Scientist: The target is a Knr4/Smi1-like domain-containing protein from Tenacibaculum: MEKLKHLIKVITKDSNCEVFKPNTEISIDRKIPDDLDLFFKLTNGIRLFQNESFGIEIIGKEDFISTNKYLYPKDDIIWEELEGDITNEWFLIAKNPELAQYVSIDLTQQNFGKCYDSYLSTHGEEGMSEIVAHNFTELLWSLYHSKGKGDTWFWNKNDFKKIGDAFD

The starting design is a 79-residue minibinder: GETLAERFLRYVKEESDKFTDFDELLEFRHEALLKFARELKKDPDVDKEEFKKQVNEVQESHPREVKELKEIIEEKKKQ

Backbone model:
């Protein structure tokens, strides 16, 4: 918890980032990881390095919904396949819509707080849903330290250690 | 022969001429990307390893492709 508070203070002073004021009028009606809960008490999202090749936005409460709901149109045929699917418990936590790059946070009891690569065409696919952080604090730390200048992609190779797949 | 990933990339580039607004072109590309992934997943000649290979190819090229699409739109604005 103190690591997250310190990190937010550092980011707030970085002119290449923007930390939004917390929104106390929106409530989240489900259990979420303690560090994410603190994050939403201190901010309503962060824009990280928007002028760099790999800038990314950490979402606010209003966008904290199932990644499936964010990515797929309401009338999409995929919803027949998603009935009762475990990926409905994966919620949007970061986005770069221009690059179709998203990050999910897992709200299932078994994997609570793990963060996954949810690139548009690989989201929810076994073997293609790389664990990019063990928890939200680690995700934010890693994204901030990349300075938006990753190799050729957000977390491959030089910026993130390989951890595993969401379905391992 | 041409893979589905190669066809997708070529298709988006060819269709880009129909657009004058980058946000509309980007929306078109994202819809096409979803269709590509579904077509690839259902292709009986594509096993799991080939599926991963082709989707990875598209994912890794995505930043360069978006940059090229922006340049196409900017060139049209000069005309």
């Amino acid at each position: 918890m103190e690591k997250l508070k310190h990190l937010i203070k550092v980011i707030t002073k970085d002119s290449n980032c923007e930390v939004f004021k917390p929104n106390t009028e929106i409530s989240i009606d489900r259990k979420i990881p303690d560090d994410l809960d603190l994050f939403f008490k201190l901010t309503n999202g962060i824009r990280l390095f928007q002028n760099e090749s790999f800038g990314i936005e950490i979402i606010g409460k209003e966008d904290f919904i199932s990644t499936n709901k964010y990515l797929y149109p309401k009338d999409d045929i995929i919803w027949e396949e998603l009935e009762g699917d475990i990926t409905n418990e994966w919620f949007l936590i970061a986005k770069n819509p221009e690059l179709a790059q998203y990050v999910s946070i897992d709200l299932t009891q078994q994997n609570f707080g793990k963060c996954y690569d949810s690139y548009l065409s690989t989201h929810g696919e076994e073997g293609m849903s790389e664990i990019v952080a063990h928890n939200f604090t680690e995700l934010l730390w890693s994204l901030y330290h990349s300075k938006g200048k990753g190799d050729t992609w957000f977390w491959n190779k030089n910026d993130f250690k390989k951890i595993g797949d969401a379905f391992d | 022969g041409e893979t589905l990933a190669e066809r997708f990339l070529r298709y988006v580039k060819e269709e880009s001429d129909k657009f004058t607004d980058f946000d509309e072109l980007l929306e078109f590309r994202h819809e096409a990307l979803l269709k590509f992934a579904r077509e690839l997943k259902k292709d009986p000649d594509v096993d799991k390893e080939e599926f991963k290979k082709q989707v990875n190819e598209v994912q890794e090229s995505h930043p360069r492709e978006v940059k090229e699409l922006k340049e196409i739109i900017e060139e049209k604005k000069k005309q």

How does it sit?

Colleague: Its second and third helices lie against the target's Glu98 to Ala100 and the loop residues from Tyr119 to Met128. Binder Arg38, Lys41 and Lys70 form salt bridges with target Asp76, Glu125 and Glu98, respectively. All structures and outcomes here come from computed predictions, not measurements.

Scientist: Binder Leu26 rests against target Glu98, and binder Lys41 pairs with target Glu125. Is predicted binding better after p.Leu26Asn/p.Lys41Glu, or not?

Colleague: Not. It's far worse, and no reliable placement emerges. Glutamate probably repels target Glu125, but either replacement could be responsible.

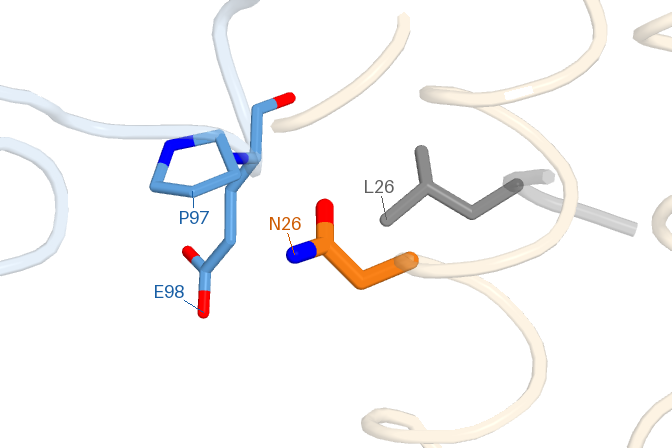
The p.Leu26Asn site, with the old side chain gray, the new one orange, and target Pro97 and Glu98 blue. The close-ups each come from a single predicted structure, whose polar contacts are dashed; the discussion ignores those that don't recur across predictions.

Scientist: Binder Phe8, in the first helix, has no consistent target contact. Does p.Phe8Leu push predicted affinity up or down?

Colleague: Up, making this the incumbent. Leucine also stays off the target, and binder contacts with target Ser121 and Gly127 are lost, so contacts don't explain the gain. Perhaps the helices settle together differently.

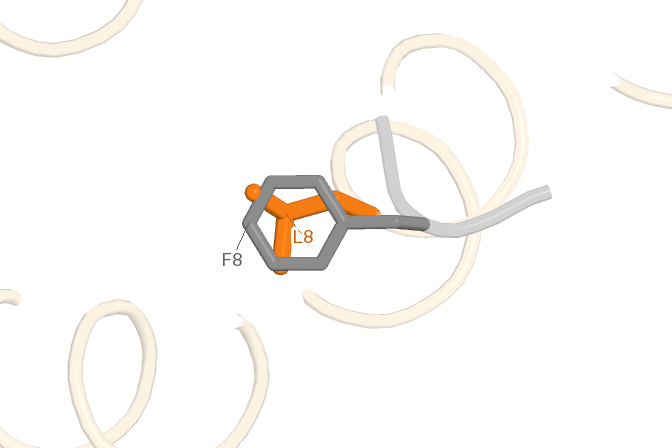
The p.Phe8Leu site, with no target residue near enough to draw.

Scientist: Binder Asn56 grazes target Met128. Describe the change in predicted affinity from p.Asn56Lys.

Colleague: It holds steady, so the incumbent stays. Lysine hydrogen-bonds to target Asn156, which may scarcely repay restraining such a flexible side chain.

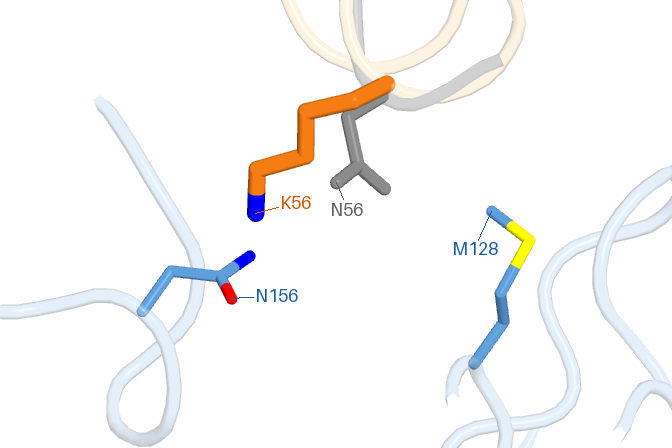
The p.Asn56Lys site with target Met128 and Asn156.

Scientist: Binder Phe51 now leans on target Met128. Would p.Phe51Asn be preferred over the incumbent?

Colleague: No; neither is predicted to bind better. Asparagine only brushes that methionine, suggesting the ring's contact contributes little.

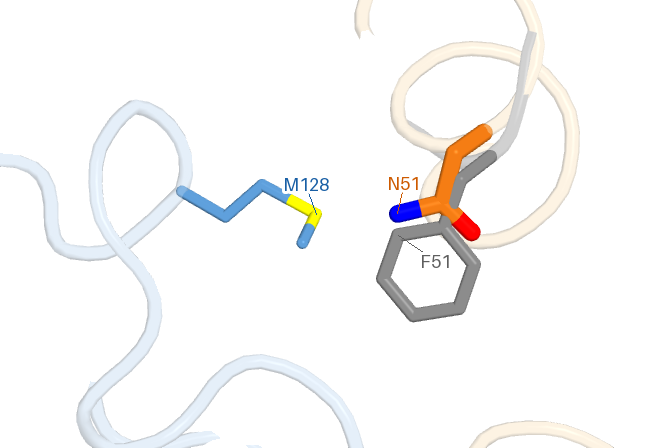
The p.Phe51Asn site with target Met128.

Scientist: Binder Arg38 pairs with target Asp76, while binder Val55 meets target Ser121, Thr122 and Met128. Does p.Arg38Tyr/p.Val55Glu make a better binder?

Colleague: No, a worse one is predicted, and the pose shifts. Tyrosine hydrogen-bonds to target Asp76 and touches its neighbours, while glutamate hydrogen-bonds to target Tyr119 and Ser121. Losing a salt bridge or partly burying a charge may outweigh those bonds.

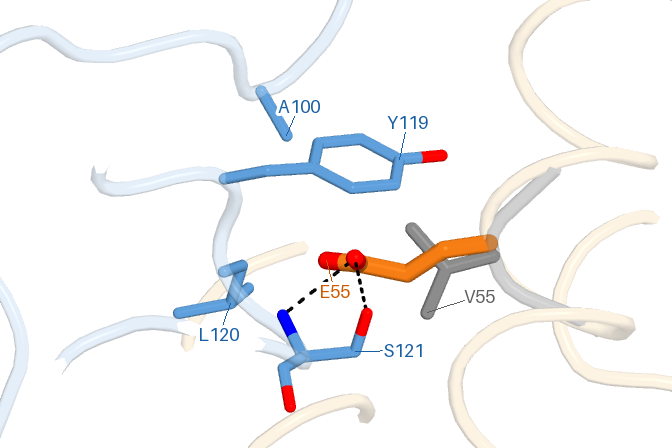
The p.Val55Glu site, with the old binder laid onto the new pose, beside target Ala100, Tyr119, Leu120 and Ser121.

Scientist: Binder His62 nestles against target Leu99, Ala100 and Tyr119, hydrogen-bonding to that tyrosine and the target backbone at Glu98 and Leu99. Is predicted binding better after p.His62Phe?

Colleague: No, it's far worse. Phenylalanine keeps only the contact with target Leu99. Its ring lacks histidine's hydrogen-bonding nitrogens, which probably explains the loss.

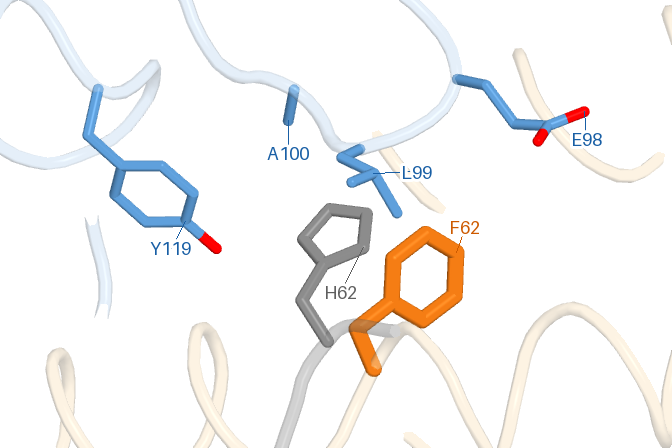
The p.His62Phe site with target Glu98, Leu99, Ala100 and Tyr119.

Scientist: Take that same histidine together with binder Leu26, which touches target Glu98. I'd welcome your opinion on whether p.Leu26Ile/p.His62Leu pushes predicted affinity up or down.

Colleague: Down. Isoleucine hardly reaches target Glu98, and leucine touches only target Leu99. The missing histidine bonds are a likely cause, though this round doesn't separate the replacements.

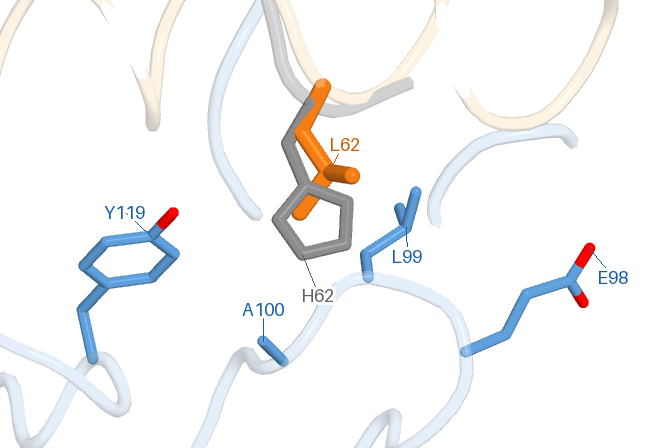
The p.His62Leu site with target Glu98, Leu99, Ala100 and Tyr119.

Scientist: Binder His30 lies against target Ala100 and Leu120. How does predicted affinity change with p.His30Trp?

Colleague: It falls sharply. Tryptophan keeps both contacts and hydrogen-bonds to the backbone of target Pro97, but binder His62 loses touch with target Ala100. The larger ring may crowd this patch.

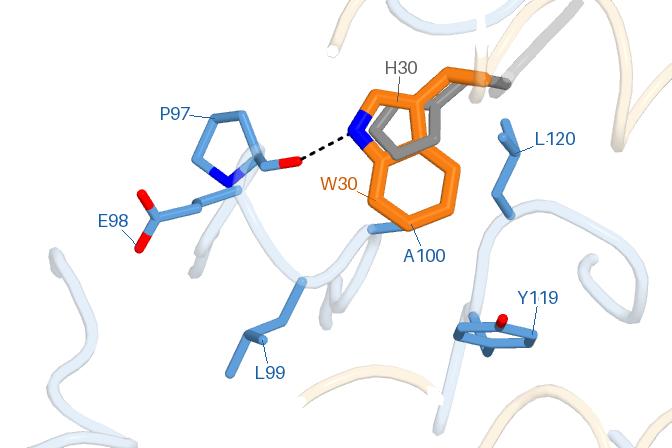
The p.His30Trp site with target Pro97 to Ala100, Tyr119 and Leu120.

Scientist: Binder Leu34 touches target Tyr72 and Leu120, and binder Lys48 makes a salt bridge and a backbone hydrogen bond with target Glu126. Would p.Leu34Ile/p.Lys48Phe be preferred?

Colleague: No, the incumbent is predicted to bind better. Isoleucine loses target Tyr72, and phenylalanine trades the polar bonds for contact with target Gly127. Either loss could matter.

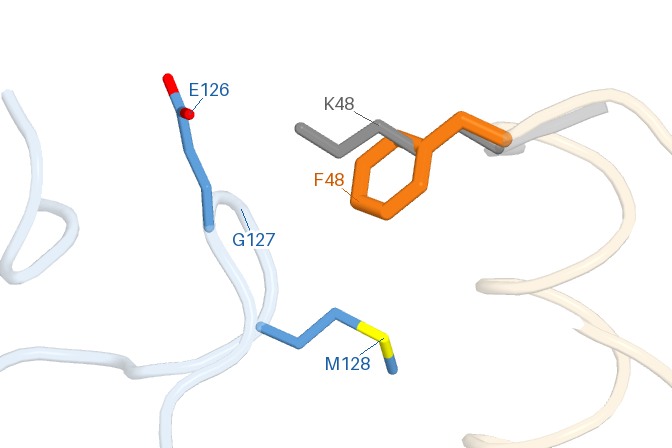
The p.Lys48Phe site with target Glu126, Gly127 and Met128.

Scientist: Back to binder Arg38 and its salt bridge with target Asp76. Does p.Arg38Gln make a better binder?

Colleague: No, a worse one by prediction. Glutamine merely skims target Ile78. Shorter and uncharged, it probably suits this acidic patch less, even though binder Lys42 gains a salt bridge with target Glu81.

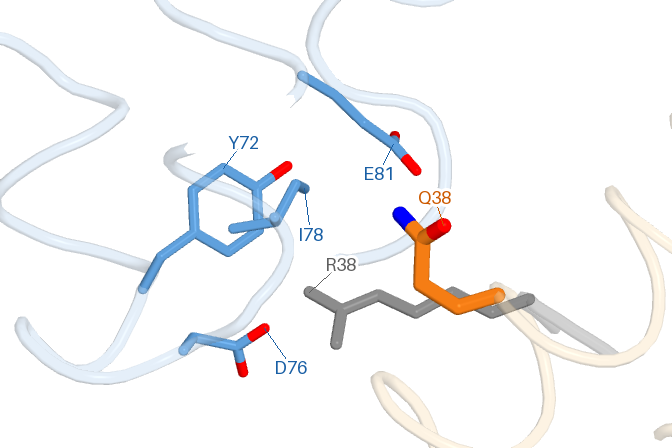
The p.Arg38Gln site with target Tyr72, Asp76, Ile78 and Glu81.

Scientist: Binder Leu34 meets target Tyr72 and Leu120, and binder Phe51 meets target Met128. Is predicted binding better after p.Leu34Phe/p.Phe51Tyr, or not?

Colleague: Not better; about unchanged, so the incumbent stays. Phenylalanine leaves target Leu120 and spreads over target Tyr72, Pro73, Asp76 and Ile78, while tyrosine keeps the methionine contact. Binder Arg38 switches from target Asp76 to Glu81. Gains and losses seem to cancel.

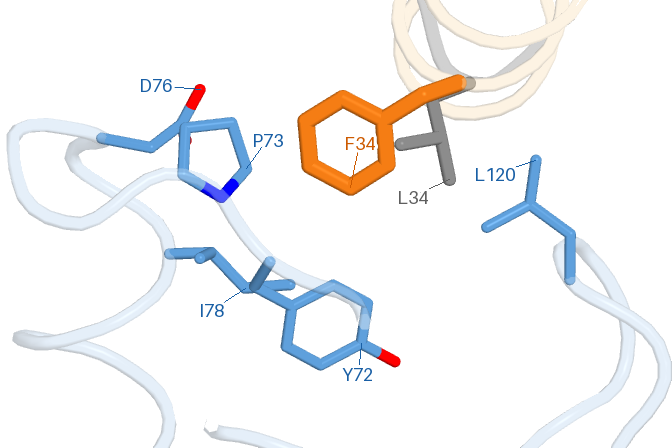
The p.Leu34Phe site with target Tyr72, Pro73, Asp76, Ile78 and Leu120.

Scientist: Binder Leu33 sits against target Tyr119 and Ser121, and binder Val58 just reaches that tyrosine. Which way does p.Leu33Tyr/p.Val58Thr push predicted affinity?

Colleague: Down. The new tyrosine hydrogen-bonds to both target residues and threonine stays marginal, but binder Gln59 loses a hydrogen bond to target Gln101. Extra bulk may disturb the fit, though threonine could also weaken its helix.

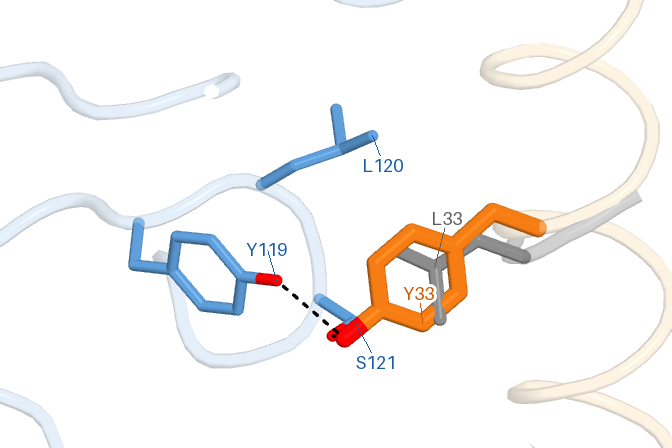
The p.Leu33Tyr site with target Tyr119, Leu120 and Ser121.

Scientist: Binder His62 bonds to target Tyr119 and the target backbone at Glu98 and Leu99. Describe what p.His62Tyr does to predicted affinity.

Colleague: It falls steeply. Tyrosine still bonds to the backbone of target Glu98 and touches target Leu99, but loses target Ala100 and Tyr119. A polar ring apparently isn't enough without histidine's size and geometry.

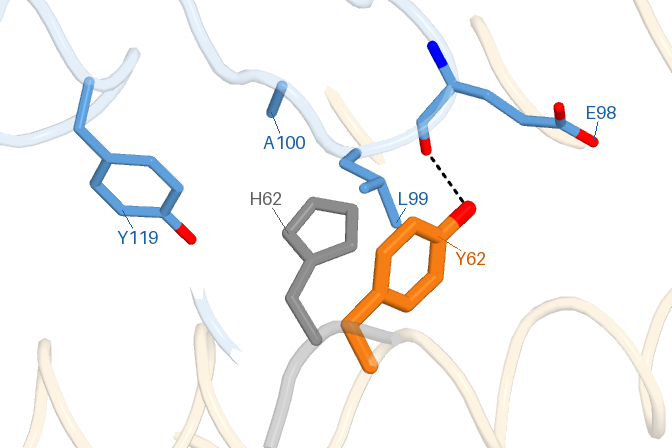
The p.His62Tyr site with target Glu98, Leu99, Ala100 and Tyr119.

Scientist: Binder Leu9, in the first helix, makes no lasting target contact, while binder His30 touches target Ala100 and Leu120. Would p.Leu9Ile/p.His30Asp be preferred?

Colleague: Yes, it's predicted to bind better and becomes the incumbent. Isoleucine stays off the target, and aspartate keeps only target Leu120. Binder Arg29 gains hydrogen bonds to the target backbone at Pro97 and Glu98, while binder His62 loses its bonds to the backbone but retains target Tyr119. A smaller, acidic neighbour may help position that arginine, though neither replacement can be credited alone.

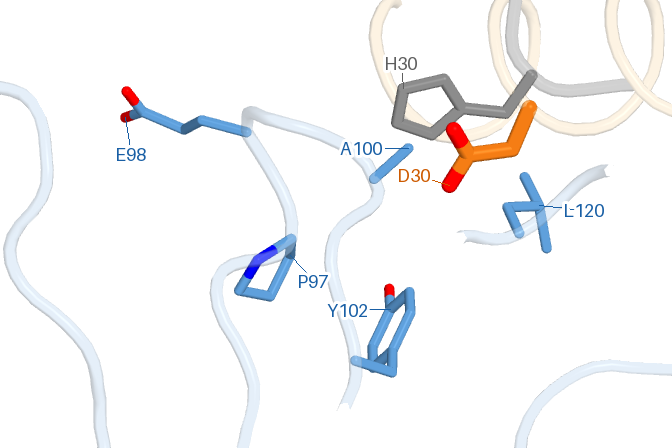
The p.His30Asp site with target Pro97, Glu98, Ala100, Tyr102 and Leu120.

Scientist: In this incumbent, binder Leu34 still touches target Tyr72 and Leu120, and binder Phe51 touches target Met128. Does p.Leu34Ile/p.Phe51Tyr make a better binder?

Colleague: No, a worse one is expected. Isoleucine keeps both contacts, and tyrosine makes only glancing ones. Binder Arg29 loses its bonds to the target backbone, and binder Arg38 swaps target Asp76 for Glu81. Isoleucine's branching near the backbone may nudge the helix, but its effect isn't isolated.

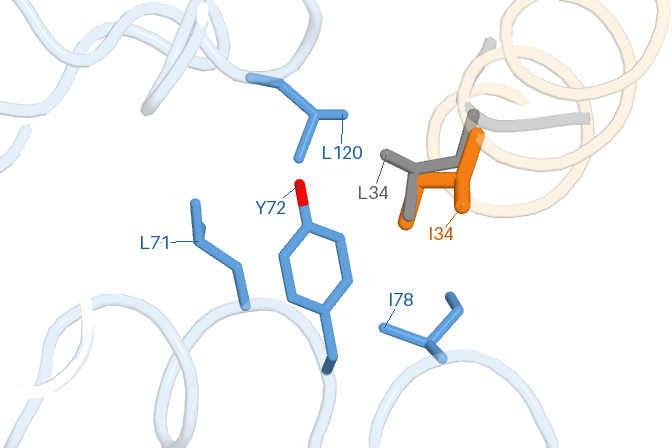
The p.Leu34Ile site with target Leu71, Tyr72, Ile78 and Leu120.

Scientist: Which design is best overall?

Colleague: The one carrying p.Phe8Leu/p.Leu9Ile/p.His30Asp, with a confidently modelled interface and far better predicted binding than the start: GETLAERLIRYVKEESDKFTDFDELLEFRDEALLKFARELKKDPDVDKEEFKKQVNEVQESHPREVKELKEIIEEKKKQ

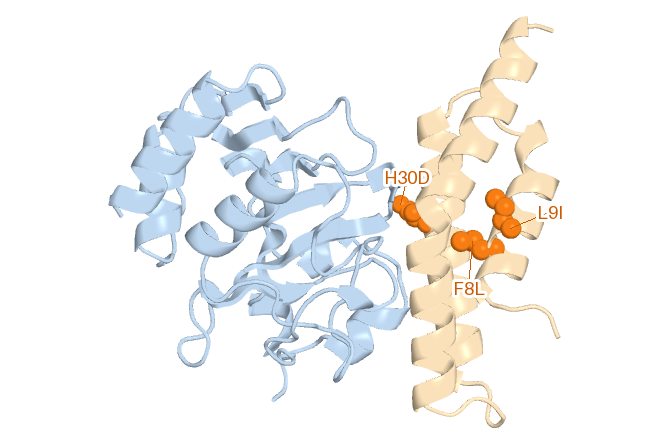
The final complex, with the target pale blue, the binder pale orange and the side chains changed from the start as orange spheres.

Scientist: So what does this target want from a binder?

Colleague: The predictions most clearly favor histidine at binder position 62, bonded to target Tyr119, and arginine at binder position 38, facing target Asp76. The best design also keeps hydrophobic binder Leu33, Leu34 and Val55 along the target's Tyr119 to Thr122, and binder Lys41 and Lys70 against target glutamates, though none is tested alone. Binder Leu8 is favored away from the interface, as is the combination of Ile9 and Asp30, with Arg29 reaching the target backbone. Binder positions 51 and 56 tolerate the single replacements tried.

On the binder, the predictions argue against replacing His62, neutralizing Arg38 or putting tryptophan at 30 and, less certainly, against isoleucine at 34. Extra hydrogen bonds are a poor guide by themselves, since several variants gain them and are still predicted to bind worse.